# Mutating a minibinder against a Fibrella DUF4296 protein

The target is a DUF4296 domain-containing protein from Fibrella.

Target sequence: MIRQLALFLCVGLLFAQCGSGKNELGDAPANLIPPNKMADLLTDIHLAEARVAKLNIGNSDSASIVFKRLQGKIFAKAQVDTSAYAKSYVYYSSHPSELAGIYEQVIEKLKTGQQKKEEELRKNPPKRPMI

Starting binder: SKMSKEFKKMMKRNNKGTKRAAVFVYKRKKEKLEKRARGKGVSREEREKIERELKVLEKLMKMIMRFPFFNFFFFFKNLA

Folding the sequences together gives this model.
């Protein structure tokens, strides 16, 4: 009985270590943005992209300039280097399970923001049509 | 352009991975909501709430699926 418990614990410890250190597609960059902060950045970037789309800019180059300006403000506010974001995006986009965890947070943050916006519009209806 | 064909292929692959991860999360959340809607003793008010939540989730998914259009362009430009 005691030897069986010891064997079972040893097997359990091996399984616990199996998932912690293996990077199938490469090592994380030194400046990897943590998952929670990456979720915040991606949330803000998705909102910025949606805002640019609502402007219905007929020229894709002009729409890209507007989006680049908004993205720059997001990075400045978050104090995030563009290179660190770029390297972190490449890392996470090639690590599906970690990226799915990040997008769980992104979808929850976007849902919360949508609910707050709907509450504010109900309480304070706009006097003029939005765009 | 100044960007290599190999770099463009890499970014296209990474954006595809991002879309797959987002779709996976969306389908899981949608399935949980639909399962709640079929639950025992679900009131009319609860079903209507779930339907509103499903509509919000679909709207968010449409927003997220637009992401690679702009991010691919600027991300690629900043790395080159």
């Amino acid at each position: 009985m005691i030897r069986q418990l010891a064997l079972f614990l040893c097997v359990g410890l091996l399984f616990a270590q199996c998932g912690s250190g293996k990077n199938e597609l490469g090592d994380a960059p030194a400046n990897l943005i943590p998952p929670n902060k990456m979720a915040d950045l991606l949330t803000d970037i998705h909102l910025a992209e949606a805002r640019v789309a609502k402007l219905n800019i007929g020229n894709s180059d002009s729409a890209s300039i507007v989006f680049k300006r908004l993205q720059g403000k997001i990075f400045a506010k978050a104090q995030v280097d563009t290179s660190a974001y770029a390297k972190s995006y490449v890392y996470y986009s090639s690590h599906p399970s970690e990226l799915a965890g990040i997008y769980e947070q992104v979808i929850e943050k976007l849902k919360t923001g949508q609910q707050k916006k709907e509450e504010e519009l109900r309480k304070n209806p706009p006097k003029r049509p939005m765009i | 352009s100044k960007m290599s064909k190999e770099f463009k292929k890499m970014m296209k692959r990474n954006n595809k991975g991002t879309k797959r991860a987002a779709v996976f999360v969306y389908k899981r959340k949608k399935e949980k909501l639909e399962k709640r809607a079929r639950g025992k003793g679900v009131s009319r008010e609860e079903r209507e709430k779930i339907e509103r939540e499903l509509k919000v989730l679909e709207k968010l998914m449409k927003m997220i699926m637009r992401f690679p259009f702009f991010n691919f362009f600027f991300f690629f430009k900043n790395l080159a």

All structures and binding changes described here are computed predictions, not experimental observations.

## A21S+K29H+K59W+F73L

Binder A21 touches target L99, K29 forms salt bridges with target E104 and E108, K59 grazes target Q114, and F73 meets target S64. This mutant ranks far worse than the starting design. The binder shifts, H29 makes neither bridge, and W59 reaches target H46, L47, A50 and L110. The bulky tryptophan may displace the binder, though no mutation is tested alone.

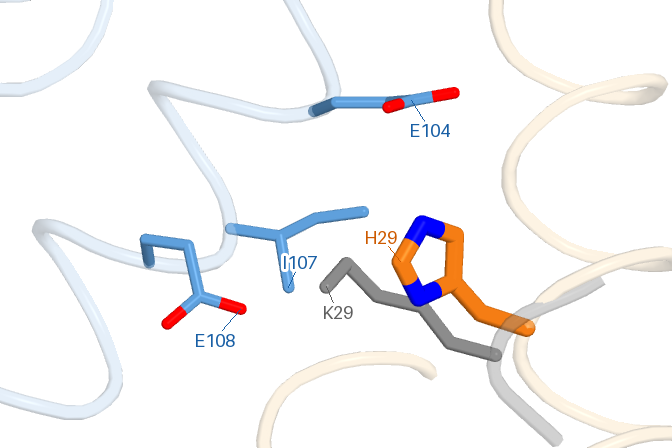
K29H beside target E104, I107 and E108, with the old side chain gray, the new one orange and target residues blue. In every panel, a dashed line is a polar contact in that particular model; the description keeps to bonds found in a majority of the models.

## R66E+F70P+F75I+L79M

Binder R66 brushes target E49 and A53, F70 lies against target E49, V52, A63 and F67, and binder F75 and L79 meet target A86. The modelled interface deteriorates. I75 finds target Q71, F75, T82 and Y85, but the other new residues hold no lasting contact. Placing a glutamate near target E49 may add charge repulsion.

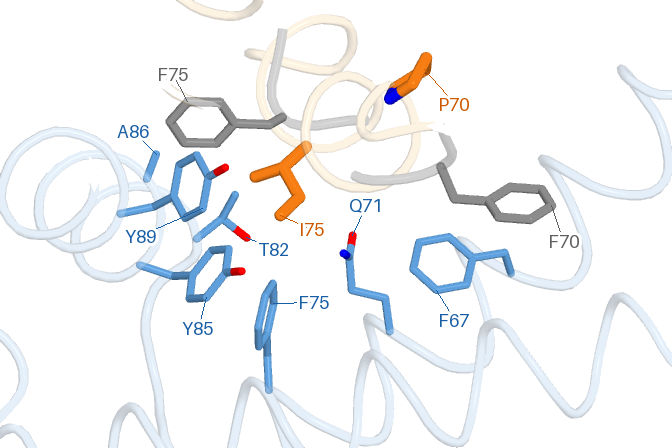
F75I and F70P with target F67, Q71, F75, T82, Y85 and A86.

## N15Y+K59H

Binder N15 hydrogen-bonds to target Y89, while K59 just reaches target Q114. The mutant is predicted to bind worse. H59 keeps its faint contact, but Y15 has no steady partner, and the first helix loses other contacts as the binder moves. Tyrosine may be too large here.

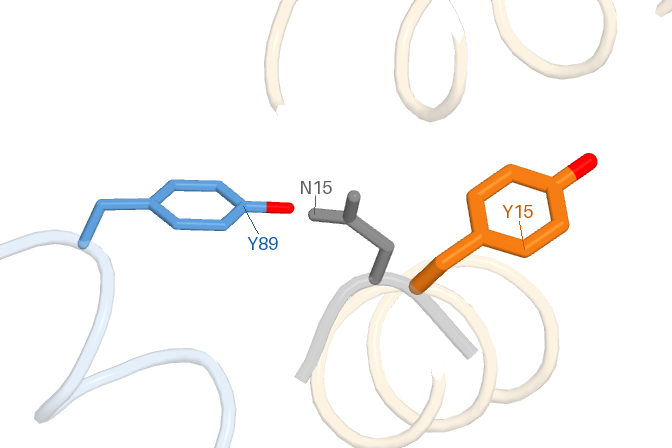
N15Y near target Y89.

## A22L+R66H+F70L+F74L

Binder A22 touches target Y103, R66 and F70 lie by target E49, and F74 rests on target F67 and K68. The ranking is about level, so the starting design stays. L22 and L70 retain target Y103 and E49 respectively, H66 disengages, and L74 skims target K68. The binder shifts, and new contacts with target P96, A100 and I107 may offset its losses.

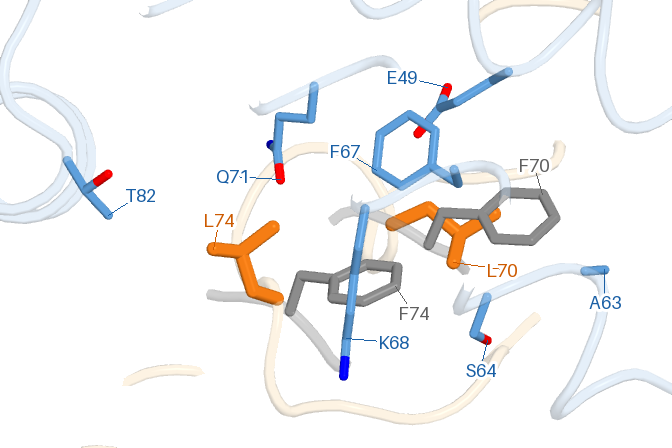
F74L and F70L with target E49, A63, F67 and K68.

## M11W+L60W

Binder M11 sits against target Y89, and L60 against target L110 and K111. The mutant is far inferior by the score and cannot be placed reliably on the target. One or both tryptophans may overfill spaces that suit slimmer side chains.

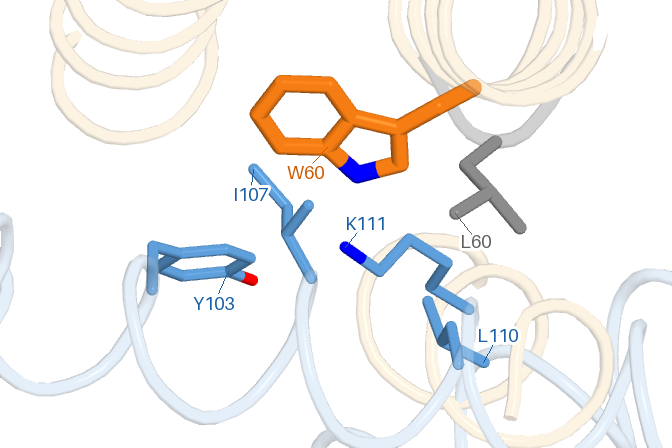
L60W laid onto the earlier pose, near target Y103, I107, L110 and K111.

## V25A+N78E

Binder V25, in the first helix, contacts target A100, Y103, E104 and I107; N78, in the second, touches target T82. The modelled interface improves, and this mutant becomes the running best. A25 keeps target Y103 and E104, and E78 adds target S83, although binder K29 loses its bridge to target E104. Alanine may let the helix settle more comfortably, or glutamate's longer reach may help.

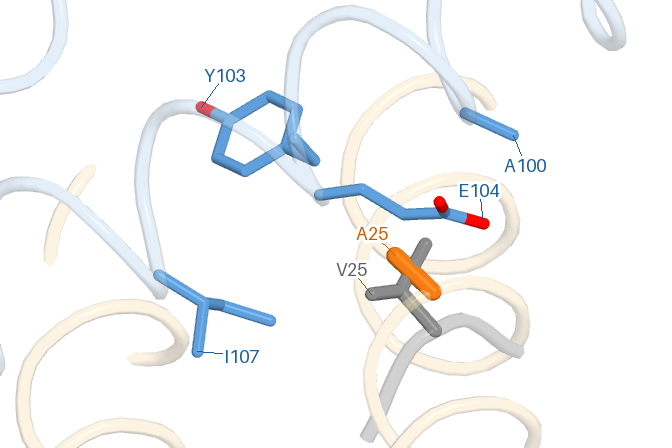
V25A facing target A100, Y103, E104 and I107.

## Y26L+R28K

In the running best, binder Y26 grazes target I107 and R28 forms a salt bridge with target E104. Predicted binding is far worse, with no dependable placement. Since lysine keeps the positive charge, suspicion falls on losing the tyrosine, which may support the binder's own fold.

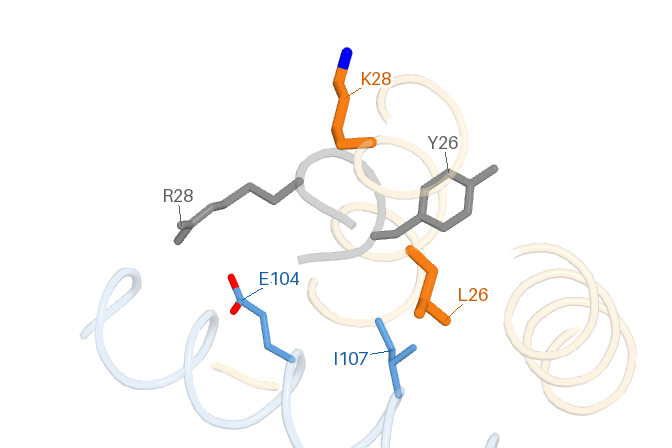
R28K and Y26L laid onto the earlier pose, beside target E104 and I107.

## S1P+L57W

Binder S1, at the chain's tip, has no lasting target contact, and L57 lightly touches target I107. The mutant ranks far worse. Its position is too uncertain to read contacts, but crowding by tryptophan is a plausible cause.

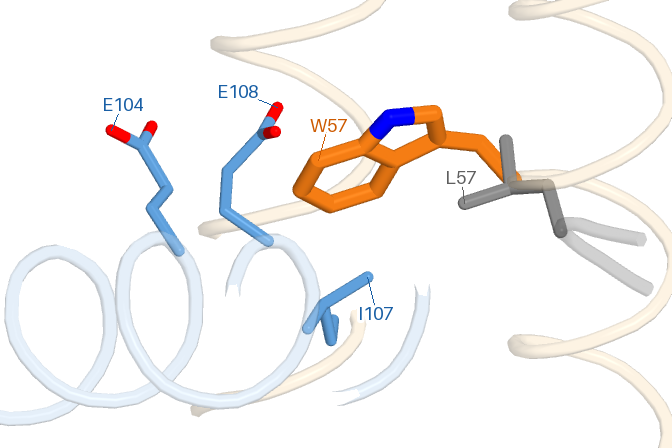
L57W near target E104, I107 and E108.

## T18I+Y26I

Binder T18 hydrogen-bonds to target Y89 and nestles against target L99 and Y103; Y26 brushes target I107. The modelled interface deteriorates sharply, leaving no trustworthy arrangement. Isoleucine lacks threonine's hydrogen-bonding hydroxyl, but binder Y26 is also replaced again, so either loss could be responsible.

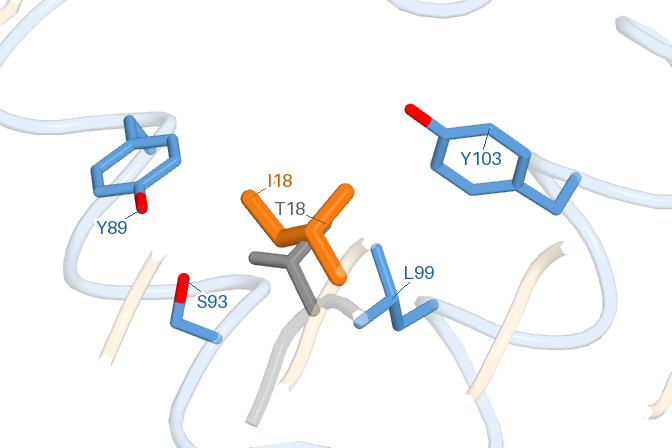
T18I among target Y89, S93, L99 and Y103.

## I64L+F73L

Binder I64 fits against target H46, Y103 and L110, while F73 now has no steady partner. This pair is inferior by the score. L64 loses target Y103, L73 stays unengaged, and a shift brings binder R52 near the like-charged target R122. Isoleucine's branching may suit this hydrophobic patch better than leucine's.

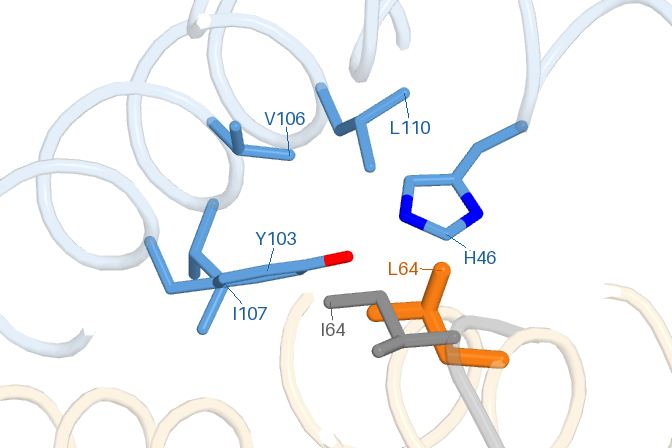
I64L beside target H46, Y103 and L110.

## R66K+F70P

Binder R66 now holds no regular contact, whereas F70 touches target E49, V52 and F67. Predicted binding is essentially unchanged, and neither mutation is kept. K66 remains free, P70 meets target I45, and binder I64 loses target Y103. The aromatic ring at binder position 70 appears dispensable here.

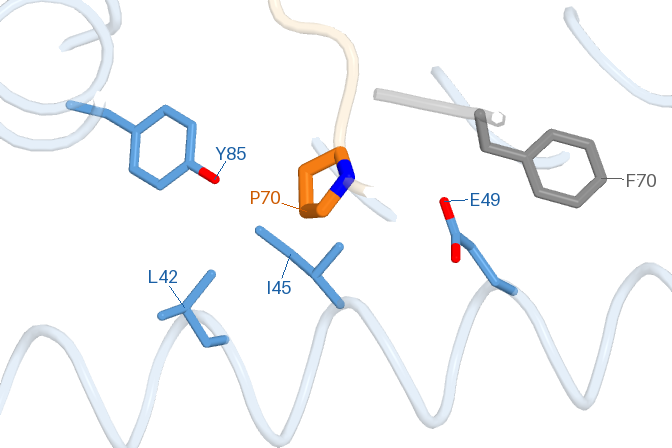
F70P near target L42, I45, E49 and Y85, with the old binder laid onto the new pose.

## V56I+L57I+L60I+F67N

Along the binder's second helix, V56 skims target K111 and Q114, L57 grazes target I107, L60 rests on target L110 and K111, and binder F67 just reaches target E49. The mutant ranks better and becomes the running best.

I56 and I57 turn light touches into packing, I60 keeps its partners, and binder E53 gains a salt bridge to target K111. N67 sits loosely by target H46, E49 and A53. Snugger hydrophobic packing may explain the gain, although asparagine may also suit its partly polar surroundings.

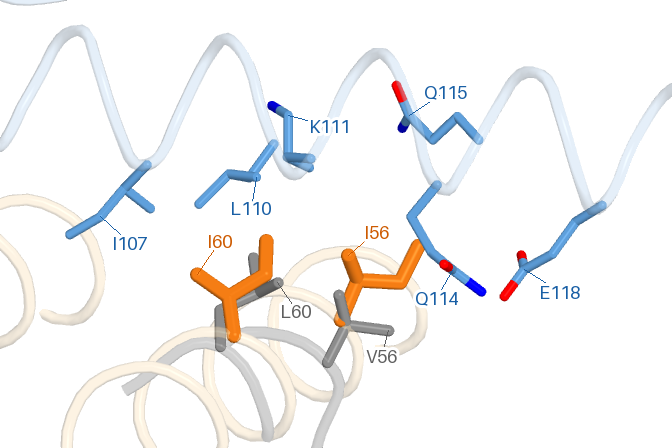
L60I and V56I along target I107, L110, K111 and Q114.

## P68M+F75V

Binder P68 has only a glancing contact with target E49, and binder F75 lies on target A86. The mutant is superior by the score, so both mutations carry forward. M68 reaches target H46 and V75 touches target A86 and Y89, while binder N15 loses its hydrogen bond. Removing a proline, which cannot donate a backbone hydrogen bond, may steady the helix; valine may also fit better.

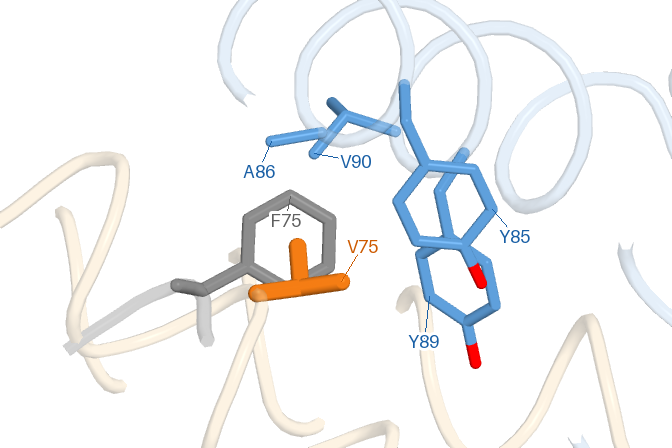
F75V beside target Y85, A86, Y89 and V90.

## F24R+K29M

Binder F24 touches target A100, while K29 contacts target I107 and pairs with target E108. The ranking hardly moves, and the running best stands. R24 adds a hydrogen bond to target S97, and M29 lies against target E104, I107 and E108. Either the lost salt bridge matters little or the new contacts compensate.

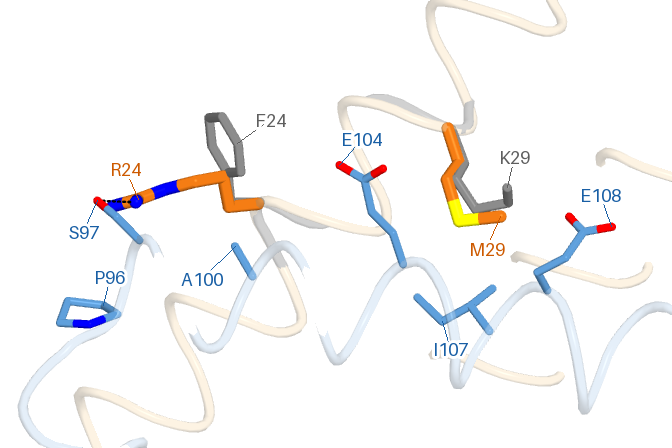
K29M and F24R with target S97, A100, E104, I107 and E108.

## R28K+F70L

Binder R28 pairs with target E104, and F70 covers target E49, V52, A63 and F67. The mutant is predicted to bind about equally well and is not adopted. K28 preserves the salt bridge and L70 keeps all those partners except target A63, suggesting that charge and hydrophobic character suffice.

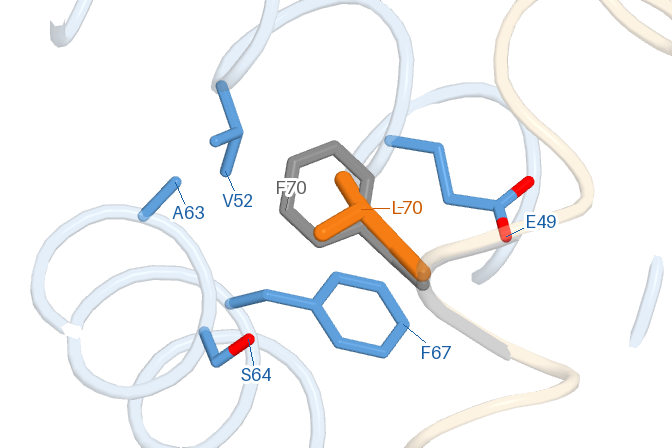
F70L among target E49, V52, A63, S64 and F67.

## I60F+F70L

Binder I60 meets target L110 and K111, and F70 occupies the patch around target E49. The modelled interface holds about steady, leaving the running best in place. F60 touches target L110 and Q114, while L70 contacts target E49, S64 and F67, with a backbone hydrogen bond to the first. Position 60 apparently has room for a phenyl ring.

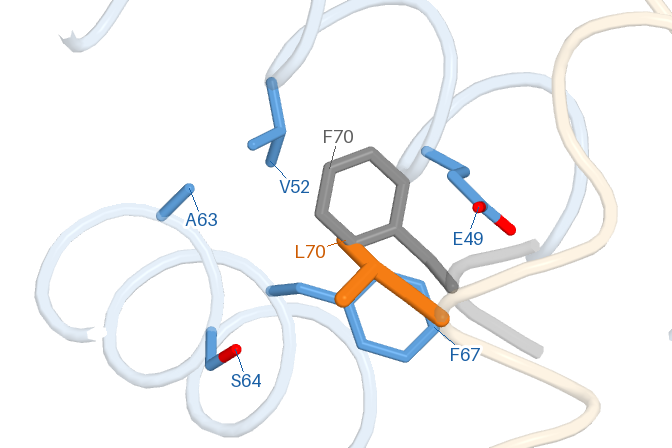
F70L with target E49, V52, A63, S64 and F67.

## A21D+I57H

Binder A21 sits against target L99 and A100, and I57 against target I107 and K111. This mutant ranks far worse. The binder shifts, D21 retains only target A100, and H57 merely brushes target K111. Putting charged or polar groups into these largely nonpolar contacts is probably costly.

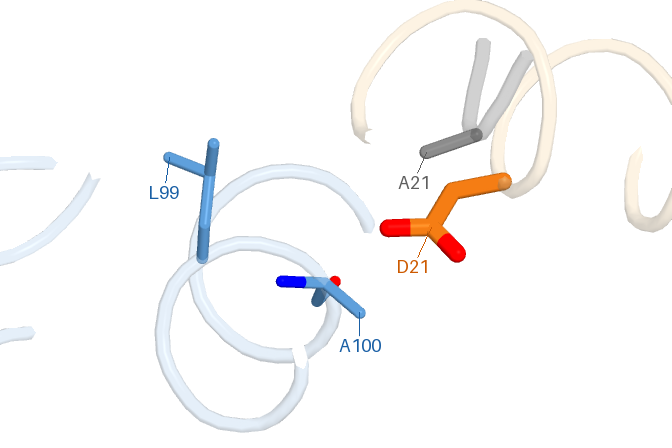
A21D near target L99 and A100, with the old binder laid onto the new pose.

## T18M+A21L+A22Y+R28V

Binder T18, A21 and A22 together cover target Y89, L99, A100 and Y103, while R28 bridges to target E104. The mutant is predicted to bind far worse. None of the new residues maintains a target contact. The larger side chains probably push the first helix away, and methionine and valine cannot replace the hydrogen bond and salt bridge.

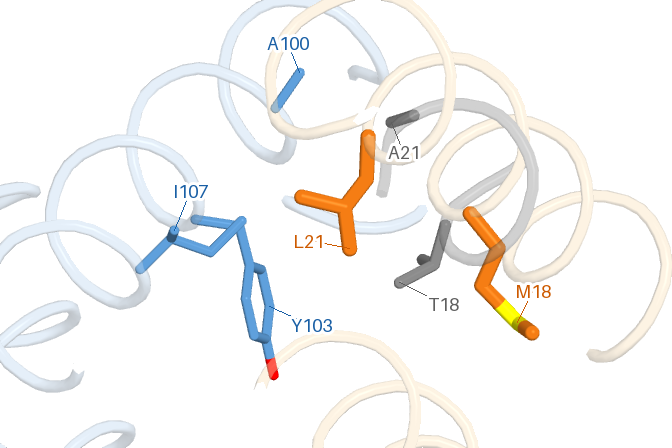
T18M and A21L near target A100, Y103 and I107, with the old binder laid onto the new pose.

## The resulting design

The overall best carries V25A+V56I+L57I+I60 in place of L60, together with F67N+P68M+F75V+N78E. It ranks far better than the start, and its interface is predicted with confidence.

Final binder: SKMSKEFKKMMKRNNKGTKRAAVFAYKRKKEKLEKRARGKGVSREEREKIERELKIIEKIMKMIMRNMFFNFFFVFKELA

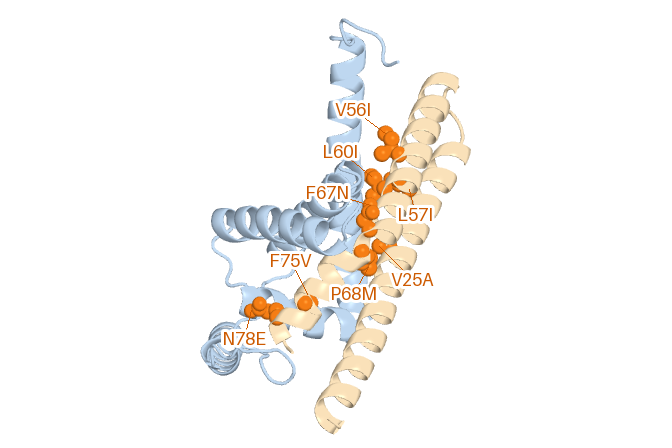
The final complex, with the target pale blue, the binder pale orange and side chains that differ from the start as orange spheres.

## What this target wants

Because mutations always come in groups, preferences at single positions are inferences. On the binder's first helix, the predictions favor small residues at 18, 21 and 25, facing target L99, A100 and Y103, with T18 hydrogen-bonding to target Y89. A positive side chain at binder position 28 complements target E104, and binder Y26 seems worth preserving.

On the second helix, they favor isoleucines at binder positions 56, 57, 60 and 64, against target H46, Y103, I107, L110 and K111. Further along, they favor polar N67, methionine rather than proline at 68, compact V75 against target A86 and Y89, and E78 beside target T82. Binder position 70 tolerates variety despite its broad contacts.

The predictions argue against tryptophan at binder positions 11, 57, 59 and 60, polar replacements at 21 and 57, and enlarging several of the first helix's small interface residues together.